Minibinder design against a Micromonospora AMP-binding protein

The starting design was a 73-residue minibinder that lay with its first strand alongside a strand of the target, and its helix against a largely hydrophobic surface nearby. The target was an AMP-binding protein from Micromonospora, possibly just one domain of it.

Target sequence: MHQHGIGVWTARRRLKSPDKVALVHGEGDTVTYRQLADAVDRVSAALRQLGVGRGDAVAYLGENSPEFLQVMFAAAQVGAVFVPVNTRLAPPEIGHVLADCGARVLIHDPDLAGAVAVVGPAARPPPRLVARAGGGARPGPAPRARA

Starting binder sequence: GKEFKLEIDDIELTIKASDEPDFKEGPNFFDAGPADQIYSFILRDDEGEELSSGDLTFSELLKLMDEIFSSLQ

Binder K5 and E7 made backbone hydrogen bonds with target V24 and A22, and binder D9 formed salt bridges with target R13 and K16. On the binder's helix, F58, L62, M65 and F69 covered a surface that included target I6, W9, F68, M72 and F73. Mutations below always refer to the binder.

All structures and outcomes here were computed, with each verdict resting on how a predicted interface scored and none on an experiment.

Trial 1. M65I changed a helix methionine that rested against target I6 and M72. The design ranked higher, and the mutation was kept. The isoleucine only grazed target M72, but elsewhere binder Y39 met target F68, binder D66 hydrogen-bonded to target W9, and binder F69 reached target R13. The shorter, stiffer side chain may have let its neighbours settle more closely.

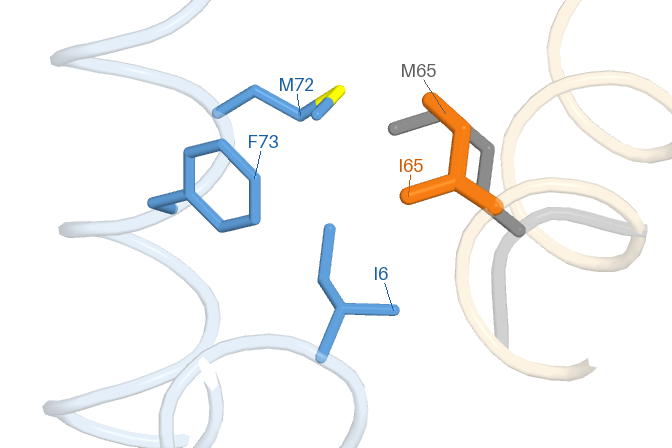
M65I is shown near target I6, M72 and F73, with the old side chain gray, the new one orange and target residues blue, as in all the close-ups. Each close-up shows one of several predicted models, with close polar atoms joined by dashes; the text counts only contacts that most of the models share.

Trial 2. E20N/F30M/Q37S/L72E altered three loop positions and the helix end. E20 and Q37 had brushed target R88 and N86, F30 had no lasting contact, and L72 made backbone hydrogen bonds with target R13 and K16. The set was predicted to destabilize the complex severely and was dropped. The binder shifted, with M30 lying against target G62, E63, T87, D109 and L112, and E72 forming salt bridges with target R12 and R13. Binder Y39 and L62 lost their hydrophobic contacts with target F68 and I6, perhaps a greater loss than the new contacts could offset.

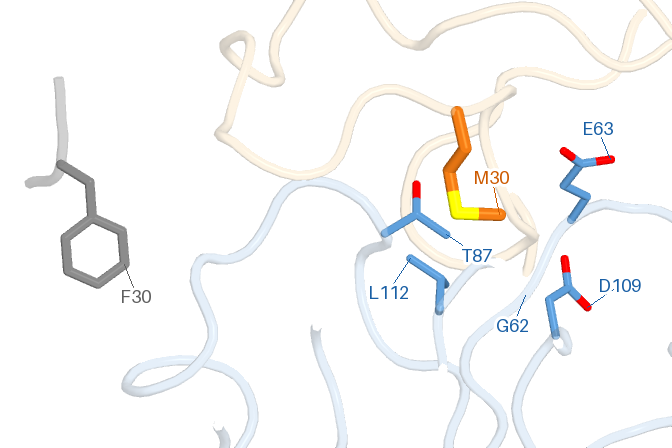
F30M is shown with target G62, E63, T87, D109 and L112, with the old binder laid onto the new pose.

Trial 3. E7M/D19Y/E20F/I65T replaced a strand residue paired with target A22, two loop acids beside target R88, and the helix isoleucine near target M72. This design ranked far lower than the best design so far. M7 retained the strand pairing, F20 met target N86 and T65 met target I6, while Y19 lost the backbone hydrogen bond to target R88. Removing acids beside an arginine could have hurt, as could putting a polar threonine on a hydrophobic face, but these effects were not separated.

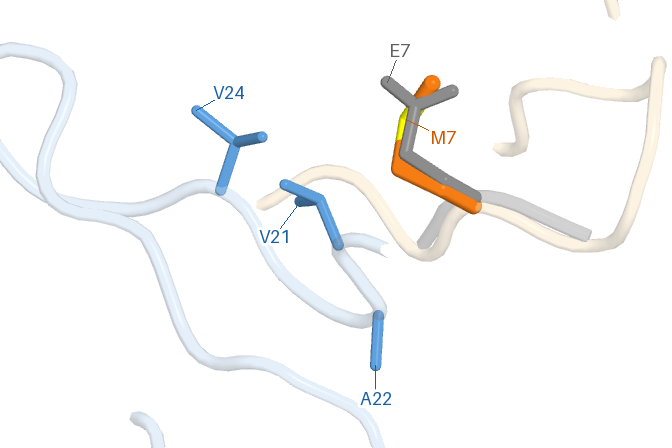
E7M is shown beside target V21, A22 and V24.

Trial 4. F4W/E7Q/G33W/S70E touched several parts of the binder. In the first strand, F4 lay against target L23, H25, N64 and L69, and E7 paired with target A22. G33, in the fourth strand, had no regular partner, and S70 on the helix touched target W9. Together the mutations were expected to enhance affinity, and all four were carried forward. W4 added contact with target F68 and a hydrogen bond to the backbone of target S65. Q7 and E70 kept their predecessors' contacts, and W33 skimmed target H96 and D100. No single mutation could be credited.

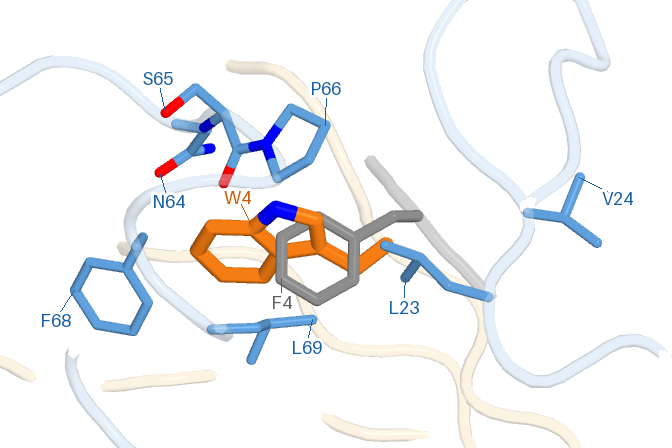
F4W is shown among target L23, V24, N64, S65, P66, F68 and L69.

Trial 5. D19Q exchanged a loop aspartate that leaned on target R88 and made a backbone hydrogen bond with target N86. The ranking hardly moved, so D19 stayed. Glutamine preserved both interactions, suggesting that the negative charge was not essential here.

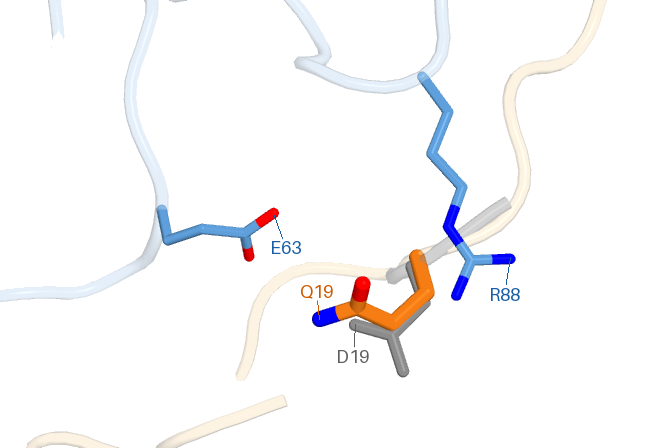
D19Q is shown near target E63 and R88.

Trial 6. F69I replaced a helix phenylalanine that spanned target W9, R13, Y33 and F73. The mutation was predicted to destabilize the complex and was not kept. Isoleucine held on to target W9 and touched G5 and I6, but no longer reached the other partners. A flat ring probably suited this site of aromatic residues and arginine better than a short, branched side chain.

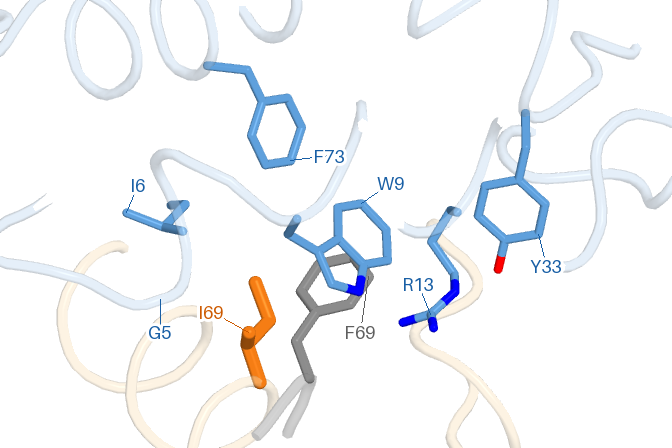
F69I is shown with target G5, I6, W9, R13, Y33 and F73.

Trial 7. Y39L changed the tyrosine in the fifth strand that lay against target F68. Affinity was expected to fall, and the tyrosine was retained. Leucine found no consistent partner, the binder shifted, and its D19 and P21 lost contacts with the target loop around N86. The aromatic contact may have helped set the orientation of the whole binder.

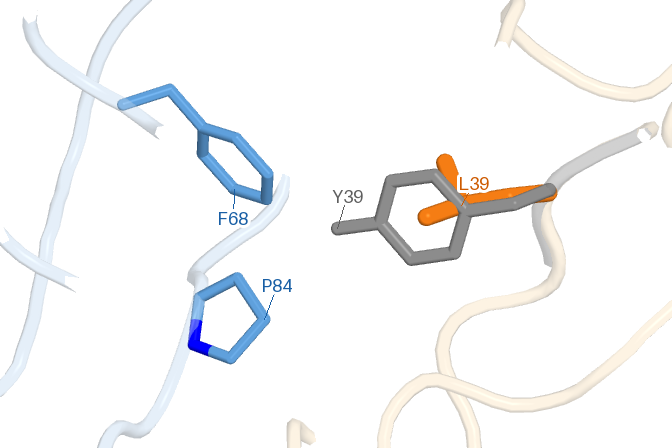
Y39L is shown near target F68 and P84.

Trial 8. F58L altered a helix residue seated among target F68, M72, F82 and P84. The design ranked far lower and was discarded. Leucine still touched target F82 and P84 but lost F68 and M72, and binder P34 and Q37 also lost contacts. The full ring was probably needed to bridge this hydrophobic pocket.

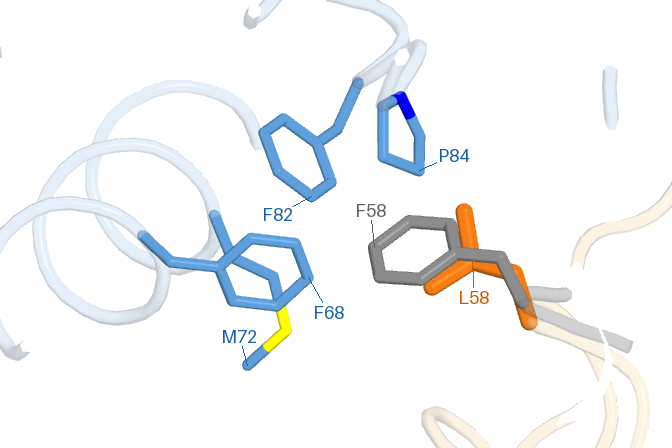
F58L is shown among target F68, M72, F82 and P84.

Trial 9. W4L replaced the strand tryptophan that touched target L23, N64, S65, F68 and L69 and hydrogen-bonded to the S65 backbone. The change was predicted to stabilize the complex, making this the best design so far. Leucine lay against target N64, S65, P66 and L69, while binder L6 gained contact with target L23 and binder I15 made a backbone hydrogen bond with target N64. The smaller side chain may have let the strands fit more snugly, and the tryptophan's hydrogen bond appeared dispensable.

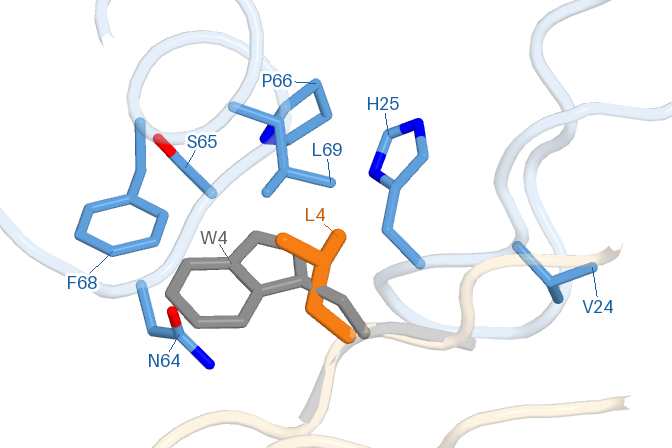
W4L is shown with target V24, H25, N64, S65, P66, F68 and L69.

Trial 10. I8L/Q37S/D66Y/F69L changed a strand residue that grazed target R13 and Y33, the hydrogen-bond partners of target N86 (Q37) and W9 (D66), and the helix ring spanning target W9, R13, Y33 and F73. A large drop in affinity was expected, and none of the mutations was adopted. L8 met target W9 and Y66 met target I6, but both hydrogen bonds disappeared, and L69 fell short of target R13 and Y33. Losing the ring plausibly contributed, given trial 6, though its share was unknown.

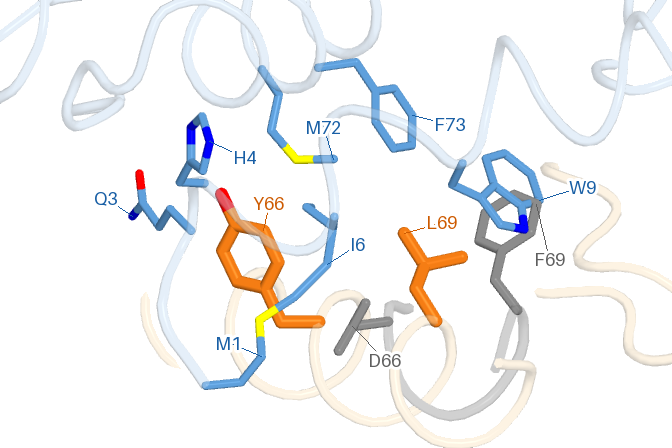
F69L and D66Y are shown near target I6, W9, M72 and F73.

Trial 11. K2N changed a loop lysine that made a backbone hydrogen bond with target N64. Predicted stability was essentially unchanged, and lysine stayed. Asparagine kept that bond and added another to target E63, which may have been too exposed to water to count for much.

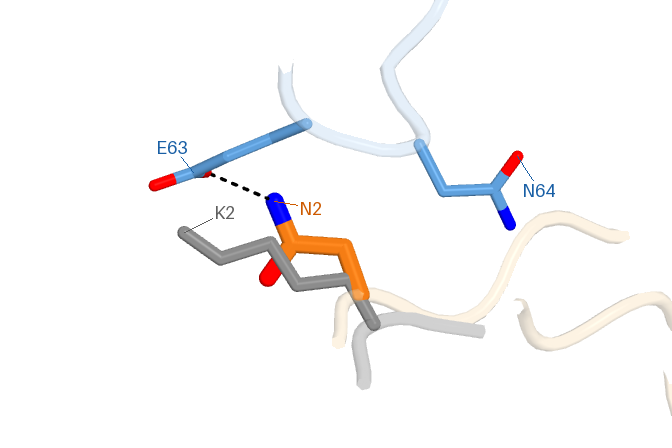
K2N is shown beside target E63 and N64.

Trial 12. E25A shortened a glutamate in the third strand that had no persistent contact with the target. The design ranked about level and was not carried forward. Alanine made no contact either, as would fit a position outside the interface.

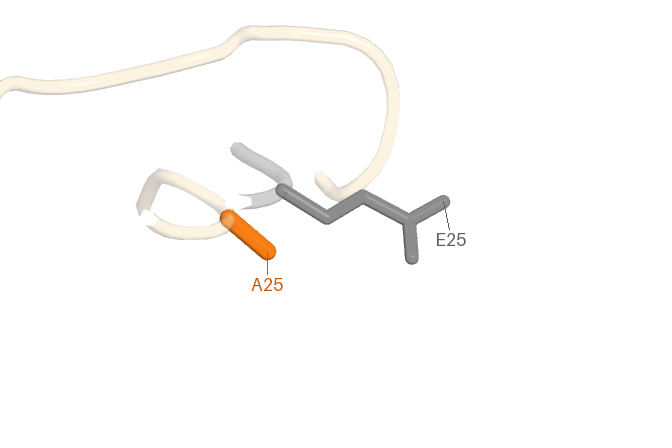
E25A is shown with no target residue close enough to draw.

Trial 13. E3L/K16Q/F69W/Q73L involved two binder residues, E3 and K16, that lightly touched target N64. It also replaced the F69 ring beside target W9, R13, Y33 and F73, and the terminal Q73, which hydrogen-bonded to target R12 and K16. The complex was predicted to be much less stable, and the set was dropped. Binder L3 and Q16 remained peripheral, W69 touched target R12 but lost Y33 and F73, and L73 lost the hydrogen bonds. An oversized ring or the missing polar contacts could each have been responsible.

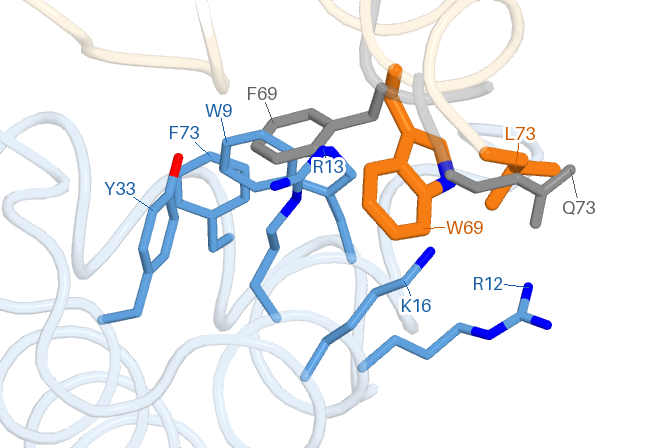
F69W and Q73L are shown with target W9, R12, R13, K16, Y33 and F73.

Trial 14. K2L/Q7M/I8D/F58L changed residues with backbone hydrogen bonds to target N64 (K2) and A22 (Q7), the isoleucine near target R13 and Y33, and the phenylalanine in the pocket at target F68 and M72. The design ranked far lower and was set aside. Its placement on the target was too uncertain for contacts to be read. F58L had been very costly alone and probably contributed again.

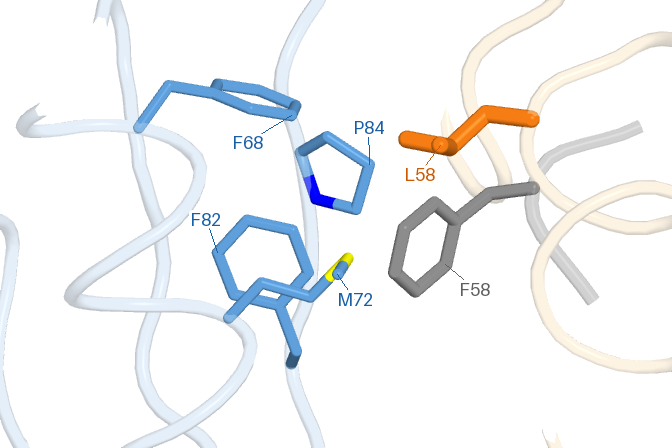
F58L is shown with target F68, M72, F82 and P84.

Trial 15. D9W replaced the loop aspartate that formed salt bridges with target R13 and K16. It was expected to reduce affinity and was not kept. The tryptophan leaned on target R13, the salt bridges vanished, and binder L4, L6 and I15 each lost a contact. Its bulk may have disturbed the seating of the neighbouring strands.

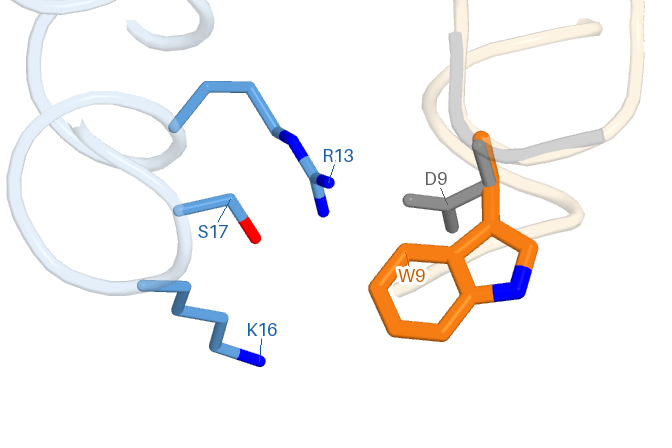
D9W is shown near target R13, K16 and S17.

Trial 16. K2H returned to the loop lysine bonded through the backbone to target N64. Expected affinity stayed about the same, and lysine was again retained. Histidine preserved the bond and touched target E63, suggesting that the backbone mattered more here than the side chain.

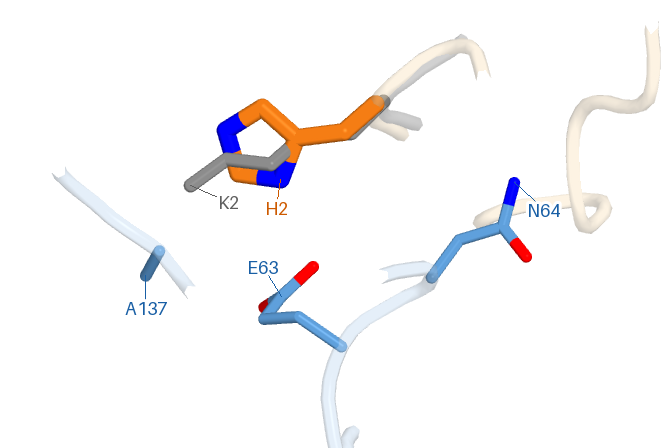
K2H is shown with target E63, N64 and A137.

Trial 17. K5T changed a strand lysine that both paired with and rested against target V24. It made no real difference to the ranking and was not adopted. Threonine, which is well suited to strands, gave up the side-chain contact but kept the backbone hydrogen bond, probably the more important interaction.

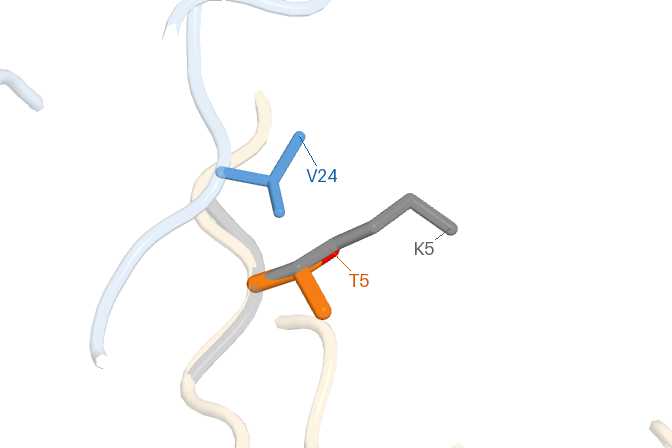
K5T is shown beside target V24.

Trial 18. D9G removed the side chain that made salt bridges with target R13 and K16. The complex was predicted to be about as stable as before, and aspartate stayed. Glycine had no lasting contact with the target, so the salt bridges seemed dispensable. The cost of D9W was therefore more likely due to bulk than to lost charge.

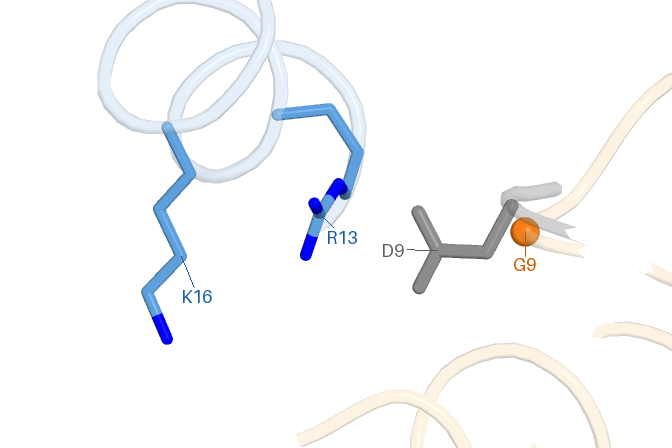
D9G is shown near target R13 and K16.

Trial 19. W33G restored the original glycine in place of a tryptophan that lay against target H96. The design ranked about the same, so W33 remained. The contact disappeared without evident cost, suggesting that G33W had contributed little to the gain in trial 4.

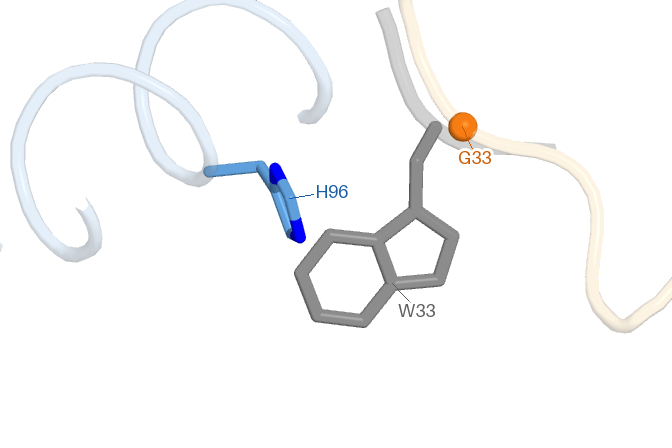
W33G is shown beside target H96.

The best design overall came from trial 9 and carried F4L/E7Q/G33W/M65I/S70E relative to the start. It ranked far higher than the starting design, and its interface was predicted with confidence.

Final binder sequence: GKELKLQIDDIELTIKASDEPDFKEGPNFFDAWPADQIYSFILRDDEGEELSSGDLTFSELLKLIDEIFESLQ

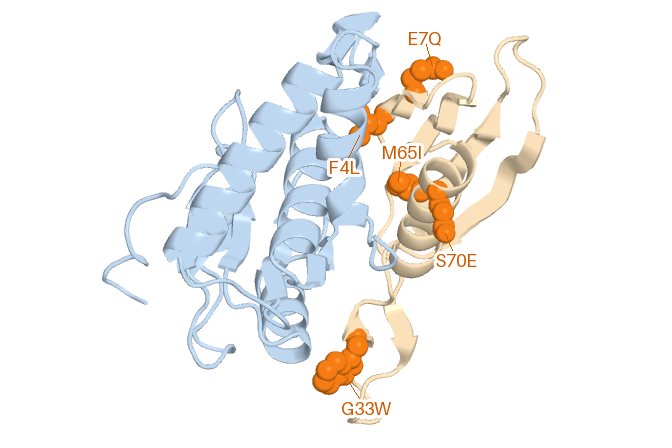
The whole final complex is shown with the target pale blue, the binder pale orange, and side chains that differ from the start as orange spheres.

The predictions favored aromatic side chains at three binder positions: F58 in the pocket of target F68, M72, F82 and P84, Y39 against target F68, and F69 among target W9, R13, Y33 and F73. Elsewhere they favored compact hydrophobic residues, with isoleucine over methionine at binder position 65, near target I6 and M72, and leucine over tryptophan at position 4, near target P66 and L69. Binder positions 5 and 7 supplied backbone pairing with target V24 and A22. Polar contacts from binder Q37, D66 and Q73 were part of the final interface, but these residues were only changed in combinations, so their individual value remained uncertain.

Binder positions 2, 5, 19, 25 and 33 tolerated the single substitutions tried, and position 9 accepted either aspartate or glycine. The predictions argued against shrinking the three aromatic anchors to aliphatic residues, placing a bulky ring at position 9, or trading the central hydrophobic fit for extra contacts at the rim.